Nanobody designs against a DinB-like domain-containing protein

The target was a DinB-like domain-containing protein from Anaerolineae, and the binder was a nanobody, numbered here sequentially along its chain.

Target sequence: MATSKRAEDYIYRLAVDQRVIRRQLDGLQESDLFLQPQPRGNCANWVLGHIVQSRQDILRSLGLDVFWTEEEEAIYKFGSEPITSQDCPHLPLERLLNDMVRSEEMIVTRLQSITDDELDVLDDEETSLGKTINFQIWHEGYHTGQFEVLRQLSGVNDKVI
Starting nanobody: QVQLVESGGGLVQAGGSLRLSCAASGFTSRITWTYWYRQAPGKEREWVAAISRSGAITRYADSVKGRFTISRDNAKNTVYLQMNSLKPEDTAVYYCNVATKGWFYYYDYYWGQGTQVTVSA

Folding the sequences together gives this model.
């Protein structure tokens, strides 16, 4: 039973992001993921890792168990050091993509049963759970948008979206 | 920063009850969810129960549903785990864990030191 229209929208946006991410990364080599925009910016490995780390925070918002270790999250959380080469601590692309799928399955399973009343409960002193998740979904979209430019750093000039 | 102190563990016979407490101090205004986890010797840490900041939402692992109740007293910044109908397989170190939300909606988490629960046959 779809108990919340808001939750249906969150599920939809996660699916769109995941499709766009896969399209933008398709055909890139592992080494391409460490190219950085100049004069500064995060490489594609960091951006994907940050999306998956941010999905650990969505799991926390939903009262679910997270599955990344503290060490894995530290690589990619807000304020972490830039990943400037493959020699920096990182997770490989296959791992990041698999964990993106795993996190989606866990989040979607909970969102299919969450009610509007639960989304309206205050998640901290000022913010409802629904507003928190809405921001987290927007944040993933923000980072999903970075991949087009990052793909182009590898020398490809194609239109995948 | 949040500090967590668990208490209430001990030795109890099967079928008995215990109540665990997790008292939080520090920047408790940013706590969103509080969790109980447990870890038996030689096993991975497993999630047991979770409660939202207001207490309006609770969640339980299937293995404890119907026997354990998580609750909170926000005036004391304390979360409780009432454990009834205890079984030997509930024997573990029980850990309190909180998720705190910062600016830009990223989270940090903090662990307590744990409290031992031993259920004899």
């Amino acid at each position: 039973m779809a108990t919340s229209k808001r939750a249906e929208d969150y599920i939809y946006r996660l699916a769109v992001d995941q499709r766009v991410i896969r399209r933008q990364l398709d055909g890139l080599q592992e080494s391409d993921l460490f190219l950085q925009p100049q004069p500064r910016g995060n490489c594609a490995n960091w951006v994907l890792g940050h999306i998956v780390q941010s999905r650990q925070d969505i799991l926390r918002s939903l009262g679910l168990d997270v599955f990344w270790t503290e060490e894995e999250e530290a690589i990619y959380k807000f304020g972490s050091e830039p990943i400037t080469s493959q020699d920096c601590p990182h997770l490989p692309l296959e791992r990041l993509l698999n964990d993106m799928v795993r996190s989606e399955e866990m989040i979607v399973t909970r969102l299919q049963s969450i009610t509007d009343d639960e989304l309206d409960v205050l998640d901290d002193e000022e913010t409802s759970l629904g507003k928190t998740i809405n921001f987290q979904i927007w944040h993933e979209g923000y980072h999903t948008g970075q991949f087009e430019v990052l793909r182009q750093l590898s020398g490809v000039n194609d239109k995948v979206i | 920063q949040v500090q967590l102190v668990e208490s209430g563990g001990g030795l109890v016979q099967a079928g008995g009850s215990l109540r665990l407490s997790c008292a939080a101090s520090g920047f408790t205004s940013r706590i969103t969810w509080t969790y109980w986890y447990r870890q038996a010797p030689g096993k991975e840490r497993e999630w047991v129960a979770a409660i939202s900041r207001s207490g309006a939402i609770t969640r339980y692992a299937d293995s404890v549903k119907g026997r354990f109740t998580i609750s909170r007293d926000n005036a004391k910044n304390t979360v409780y785990l009432q454990m009834n109908s205890l079984k030997p397989e509930d024997t573990a170190v029980y850990y309190c864990n909180v998720a705190t939300k910062g600016w830009f909606y990223y989270y940090d988490y903090y662990w307590g030191q744990g409290t031992q629960v031993t259920v004899s046959a």

All structures and outcomes here were computed, not measured: the effect of each sequence change was inferred from how a structure prediction model rated the interface.

Candidate 1 made one change to the starting design, Y35Q in CDR1. Predicted binding was strongly reduced, and the best design so far stayed as it was. Y35 had hydrogen-bonded through its side chain to the backbone of the target's R60 and packed against the target's G63. With Q35 the model found no placement it could trust, so no new contacts could be read. One likely reason is that glutamine offered a polar amide where an aromatic ring had packed.

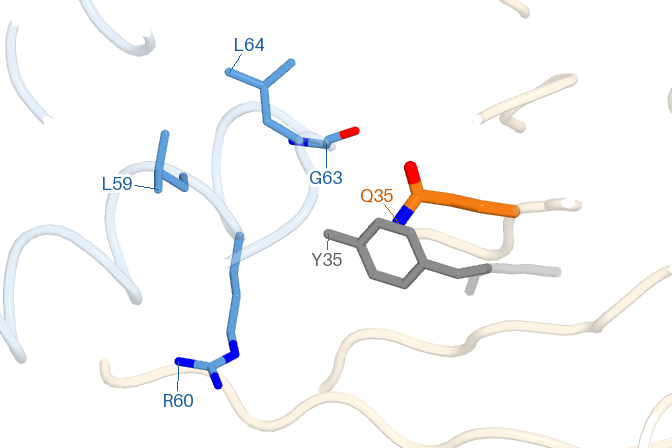
Close-up of Y35Q, with the old side chain in gray, the new one in orange and target residues, including R60 and G63, in blue. In every panel, a dashed line is a polar contact in that particular model; some don't hold up in repeat predictions, and the text doesn't count them.

Candidate 2 combined W33Q and Y35Q in CDR1 with A50L in CDR2. Strongly reduced predicted binding again left the best design so far in place. W33 had hydrogen-bonded to the backbone of target residues R60 and S61 and packed on S61, L62 and G63, while A50 had only grazed G63. The modelled complex was again too uncertain to read. Y35Q had already done similar harm alone, so the shares of W33Q and A50L stayed unknown.

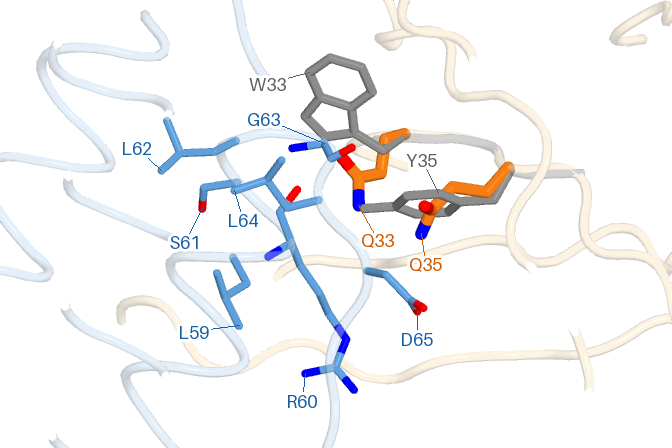
Close-up of W33Q and Y35Q, laid onto the earlier design's pose, with target residues R60, S61, L62 and G63 among those drawn.

Candidate 3 carried Y107F in CDR3, which removed a single hydroxyl group. Predicted binding was reduced, and the change was not kept. Y107 had packed on the target's D57, R60 and S61, with a side-chain hydrogen bond to S61 and a backbone one to D57. F107 kept only the packing on D57, though nearby Y109 gained a hydrogen bond to R60. Losing the polar hydroxyl probably contributed, since phenylalanine could not replace the bond to S61.

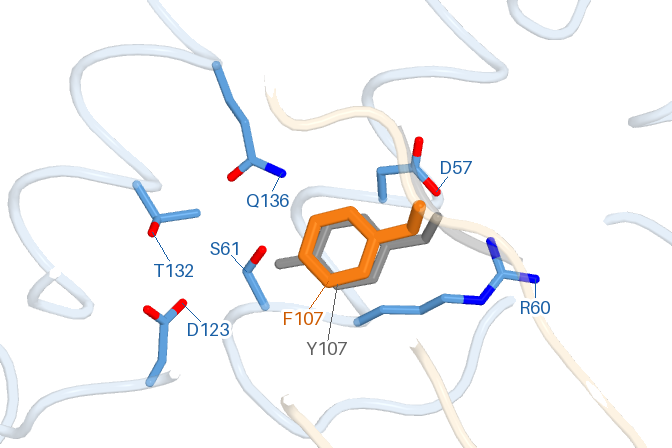
Close-up of Y107F, with target residues D57, R60 and S61 among those drawn.

Candidate 4 brought together S29R in CDR1 and Y106R and Y107E in CDR3. The result was strongly reduced predicted binding, so none was carried forward. S29 had lain near the target's E125 without real contact, Y106 had packed on F78, and Y107 had held D57, R60 and S61. No reliable arrangement emerged for the new side chains. Placing a negative glutamate near the acidic D57 may have hurt, but the three changes were not separated.

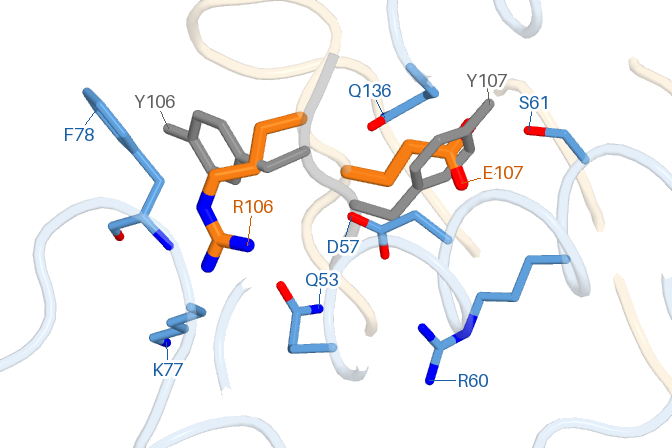
Close-up of Y106R and Y107E, with target residues D57, R60, S61 and F78 among those drawn.

Candidate 5 joined S52L in CDR2 to Y106S and Y107F in CDR3. Predicted binding was improved, and all three changes passed into the best design so far. S52 had made no steady contact, whereas L52 packed on the target's V121 and D123. S106 gave up most of the packing on F78. F107 lost the hydrogen bond to S61 but this time kept its backbone bond to D57 and its packing on D57, R60 and S61. The new contacts of L52 may have helped. Y107F had looked unfavorable alone, so the gain depended on its companions, in a proportion that was not resolved.

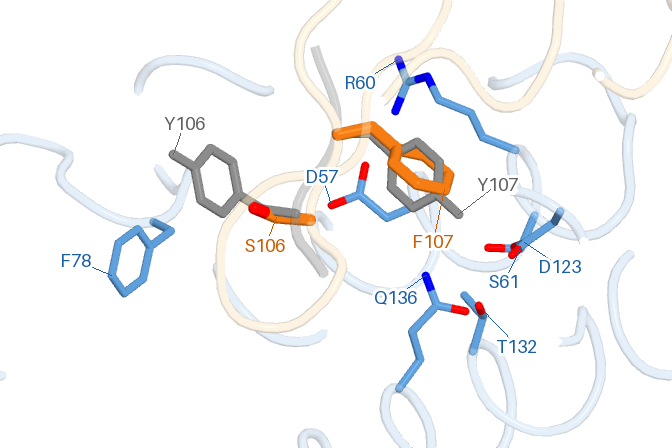
Close-up of Y106S and Y107F, with target residues D57, R60, S61 and F78 among those drawn.

Candidate 6 tested Y109P, near the end of CDR3. It improved predicted binding and was carried forward. Y109 had packed on the target's R60 and hydrogen-bonded to R60 and E73. P109 made only glancing contact with R60, E70 and K77. The improvement therefore came despite fewer contacts, and the modelled interface did not show why.

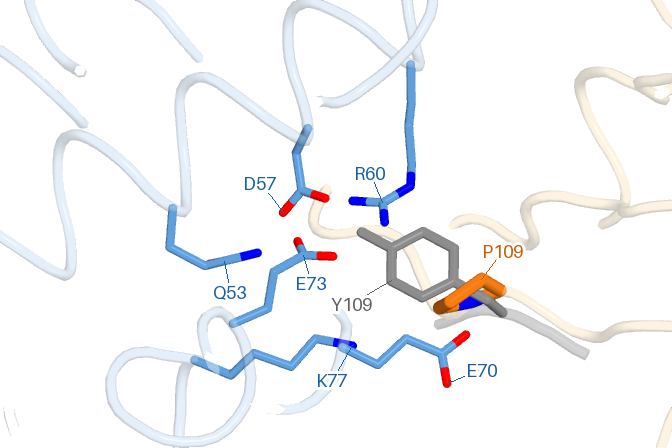
Close-up of Y109P, with target residues R60, E70, E73 and K77 among those drawn.

Candidate 7 replaced a CDR2 arginine through R59H. Predicted binding was essentially unchanged, so the best design so far kept R59. That arginine packed on the target's G63, L64 and R110, although it shared a positive charge with R110. H59 still packed on G63 and R110, lost L64, and gained a hydrogen bond to the backbone of L62. The new bond may have roughly offset the lost packing.

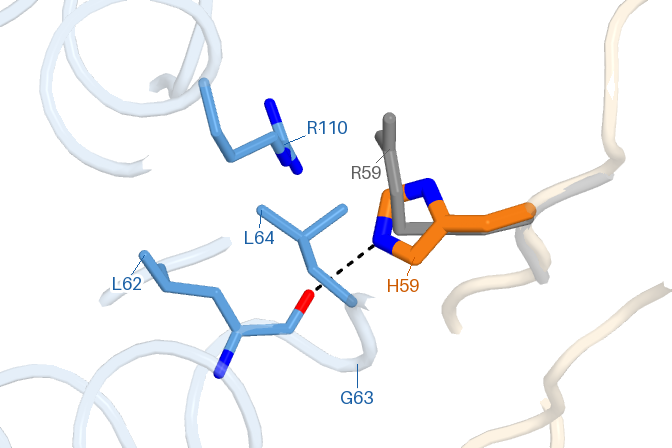
Close-up of R59H, with target residues L62, G63, L64 and R110.

Candidate 8 altered three CDR3 positions at once, with F104L, Y105D and F107S. Predicted binding fell sharply, and the best design so far was retained. F104 had packed on the target's F78 and F135. Y105 had packed on T127, T132 and F135, with a backbone hydrogen bond to Q136, and F107 had covered D57, R60 and S61. The model could not settle the altered loop. Three aromatic side chains were lost together, which probably weakened the packing, but no single change could be blamed.

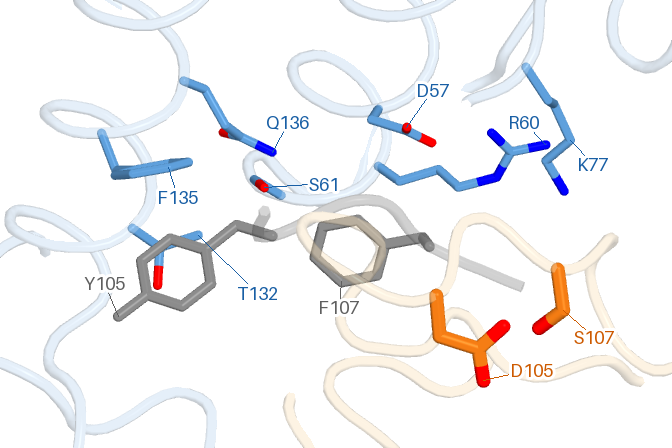
Close-up of Y105D and F107S, laid onto the earlier design's pose, with target residues D57, R60, S61, T132 and F135 among those drawn.

Candidate 9 returned to CDR1 with Y35L. Predicted binding held level, and Y35 was kept. L35 lost the hydrogen bond to the backbone of the target's R60 and only brushed G63 and L64. R59 also let go of G63, while Y105 added packing on Q136. Leucine, unlike glutamine, brought no polar group needing a partner, which may be why it was tolerated.

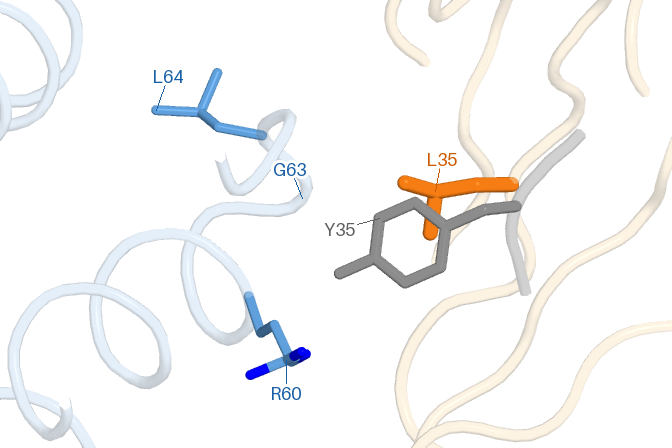
Close-up of Y35L, with target residues R60, G63 and L64.

Candidate 10 trimmed a CDR2 side chain with L52V. Predicted binding was improved once more, and V52 replaced L52 in the best design so far. L52 had packed on the target's V121 and D123. V52 kept D123 only, while neighboring I57 took up packing on V121. W33 lost its hydrogen bond to the backbone of R60. The smaller valine may have made room for I57 to reach V121.

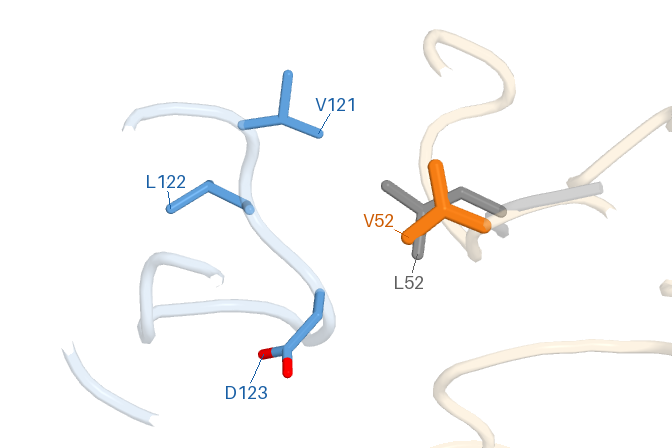
Close-up of L52V, with target residues V121, L122 and D123.

Candidate 11 placed a larger, polar side chain in CDR2 through A50Q. Predicted binding was strongly reduced, and A50 stayed. Both A50 and Q50 packed on the target's G63, but the surroundings changed: W33 regained a hydrogen bond to the backbone of R60 yet left L62, and Y35 lost its contacts with R60 and G63. The bulk of glutamine probably crowded these neighbors. Similar losses at Y35 had been tolerated in Y35L, so they were unlikely to be the whole explanation.

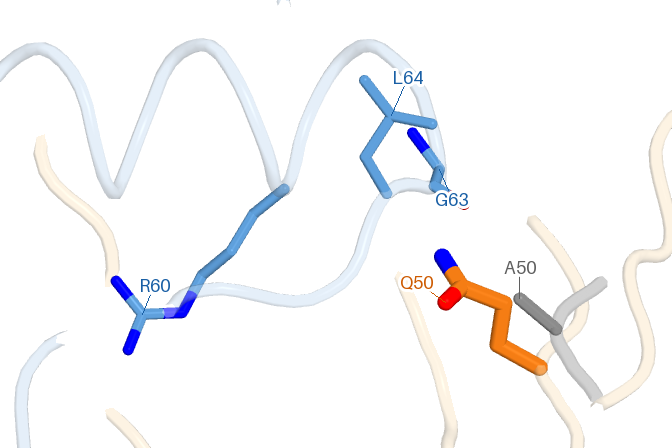
Close-up of A50Q, with target residues R60, G63 and L64.

Candidate 12 paired Y35H in CDR1 with S54G in CDR2 and D108E in CDR3. Predicted binding was about the same, and none of the three was adopted. H35 still packed on the target's G63 but lost the hydrogen bond to the backbone of R60. G54 gave up only faint contact with V121 and L122. E108 kept the salt bridge to K77, as expected from its matching negative charge. Elsewhere, A50 lost G63 and Y105 lost T127.

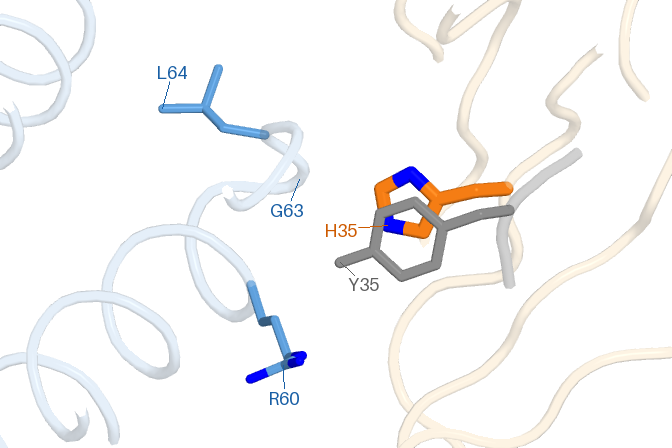
Close-up of Y35H, with target residues R60, G63 and L64.

Candidate 13 mixed V52N in CDR2 with Y105G and F107Y in CDR3. It left predicted binding much reduced, and the best design so far did not change. N52 lost its packing on the target's D123. G105 kept the backbone hydrogen bond to Q136 but no longer packed on T127, T132 or F135. Y107 regained the hydrogen bond to S61, which did not rescue the design. Removing the whole side chain at 105 was a plausible cause, though the changes were not tested apart.

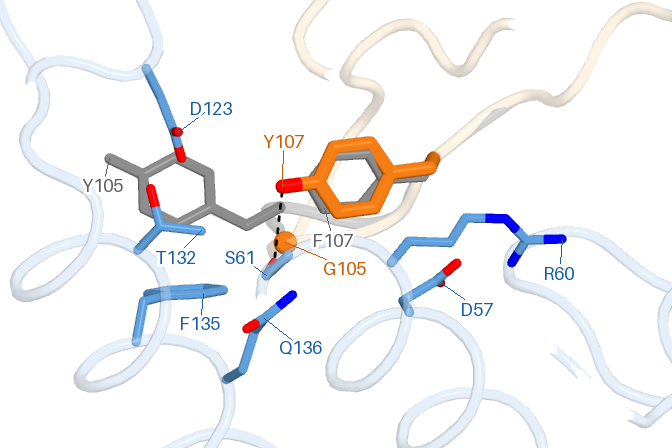
Close-up of Y105G and F107Y, with target residues S61, T132, F135 and Q136 among those drawn.

Candidate 14 carried S54P in CDR2. Predicted binding was strongly reduced, so S54 remained. P54 packed on the target's V121, which S54 had scarcely touched, and R30 formed a salt bridge with E125. Against that, T32 and V52 both lost D123, and A50 lost G63. This exchange of contacts did not by itself explain so large a drop.

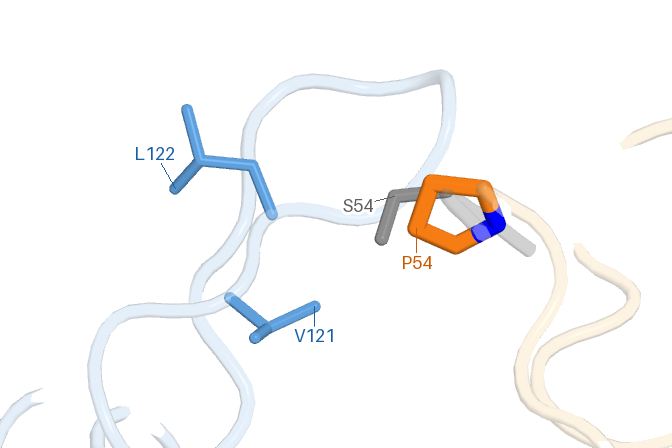
Close-up of S54P, with target residues V121 and L122.

Candidate 15 changed three CDR3 residues, with F104S, F107N and D108S. Predicted binding was strongly reduced, and all three were dropped. The nanobody shifted on the target. S104 left F78 and F135 for R60, N107 lost D57, R60 and S61 and hovered near W68 and T69, and S108 lost the salt bridge to K77. Replacing two aromatic residues and one charged residue with small polar ones probably loosened the loop's hold, but their separate effects were unknown.

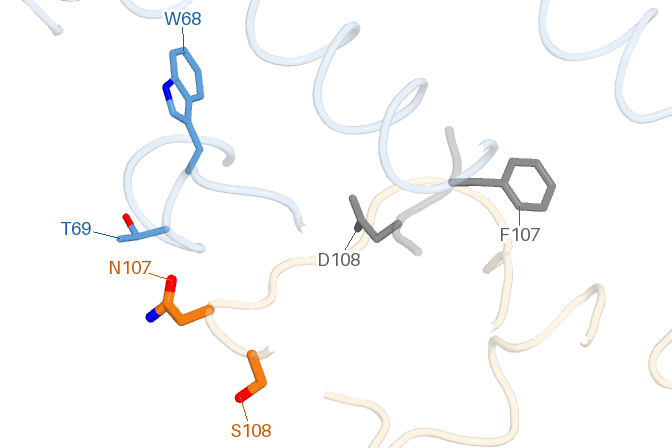
Close-up of F107N and D108S, with the old binder laid onto the new pose and target residues W68 and T69 drawn.

Candidate 16 combined Y35I in CDR1 with I57V and R59K in CDR2. Predicted binding was reduced, though less severely than in the worst cases, and no change was kept. I35 held the target's G63 but lost the hydrogen bond to the backbone of R60. V57 kept E118 and lost V121. K59 lost its packing on G63, L64 and R110 while staying close to R110 with the same charge. The shorter V57 probably reached less of the target, but the contributions could not be separated.

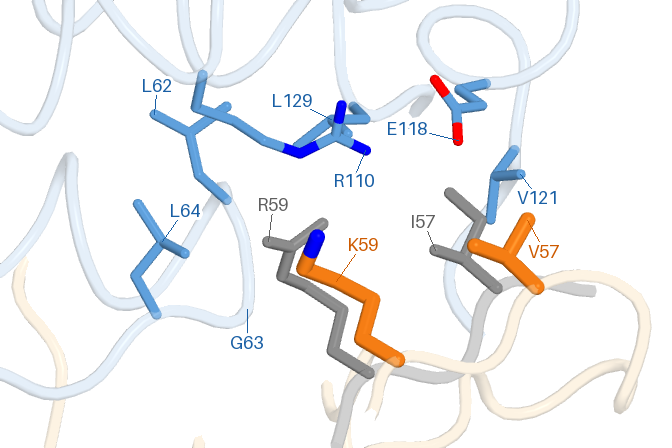
Close-up of I57V and R59K, with target residues G63, L64, R110, E118 and V121 among those drawn.

Candidate 17 neutralized a CDR3 charge with K101Q. Predicted binding was strongly reduced, and K101 was retained. K101 had formed salt bridges with the target's D123 and D124 and a hydrogen bond to T132. Q101 only skimmed D123 and T132, and T32 and V52 lost D123 as well. The loss of positive charge beside two acidic residues was the likeliest reason.

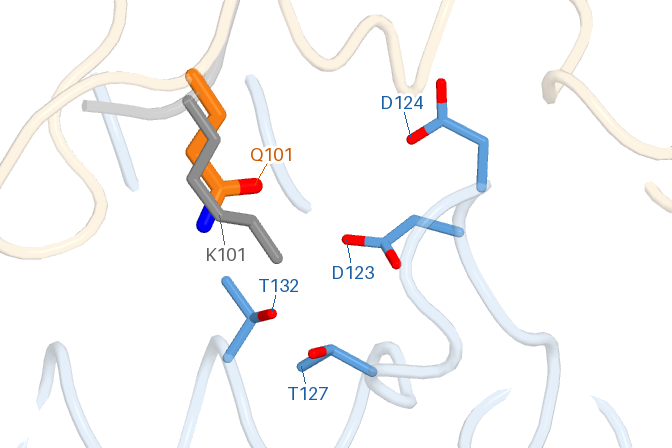
Close-up of K101Q, with target residues D123, D124, T127 and T132.

The best design overall was therefore candidate 10, which differed from the start by S52V, Y106S, Y107F and Y109P. Its predicted binding was far better than that of the starting design.

Final nanobody: QVQLVESGGGLVQAGGSLRLSCAASGFTSRITWTYWYRQAPGKEREWVAAIVRSGAITRYADSVKGRFTISRDNAKNTVYLQMNSLKPEDTAVYYCNVATKGWFYSFDPYWGQGTQVTVSA

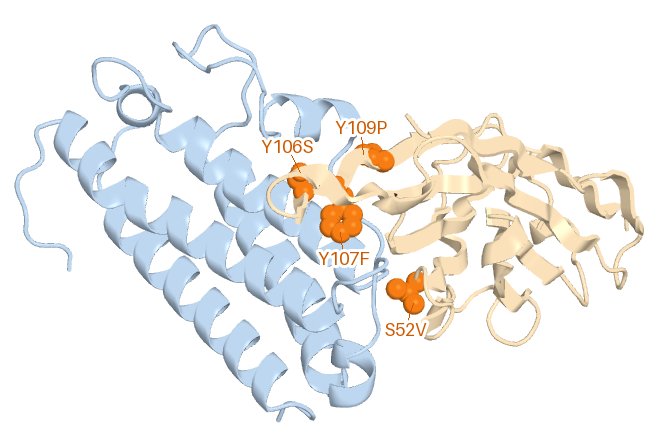
The whole final complex, with the target in pale blue, the binder in pale orange and the side chains that differ from the start as orange spheres.

What this target wants from a binder

The predictions most clearly favored a positive charge at binder position 101, facing the target's acidic D123 and D124. R53, which paired with E125, fit the same pattern but was never changed. At 108 a negative charge suited the target's K77: glutamate kept the salt bridge, while serine lost it in a group that fared badly.

Aromatic residues at 104 and 105 packed around the target's F78, T132 and F135. Every group that replaced them did much worse, although neither was tested alone. At 107, phenylalanine worked within the best design, but Y107F alone reduced predicted binding in the starting design.

In CDR2, the predictions favored a small residue at 50, where glutamine was harmful, and valine over leucine at 52. Proline at 54 was best avoided. Arginine and histidine performed alike at 59. Position 35 accepted tyrosine or leucine, but not glutamine. Proline at 109 was favored over tyrosine, for reasons the contacts did not reveal. W33 covered S61, L62 and G63 and seemed worth keeping, though it was replaced only alongside Y35Q, so its own importance remained untested.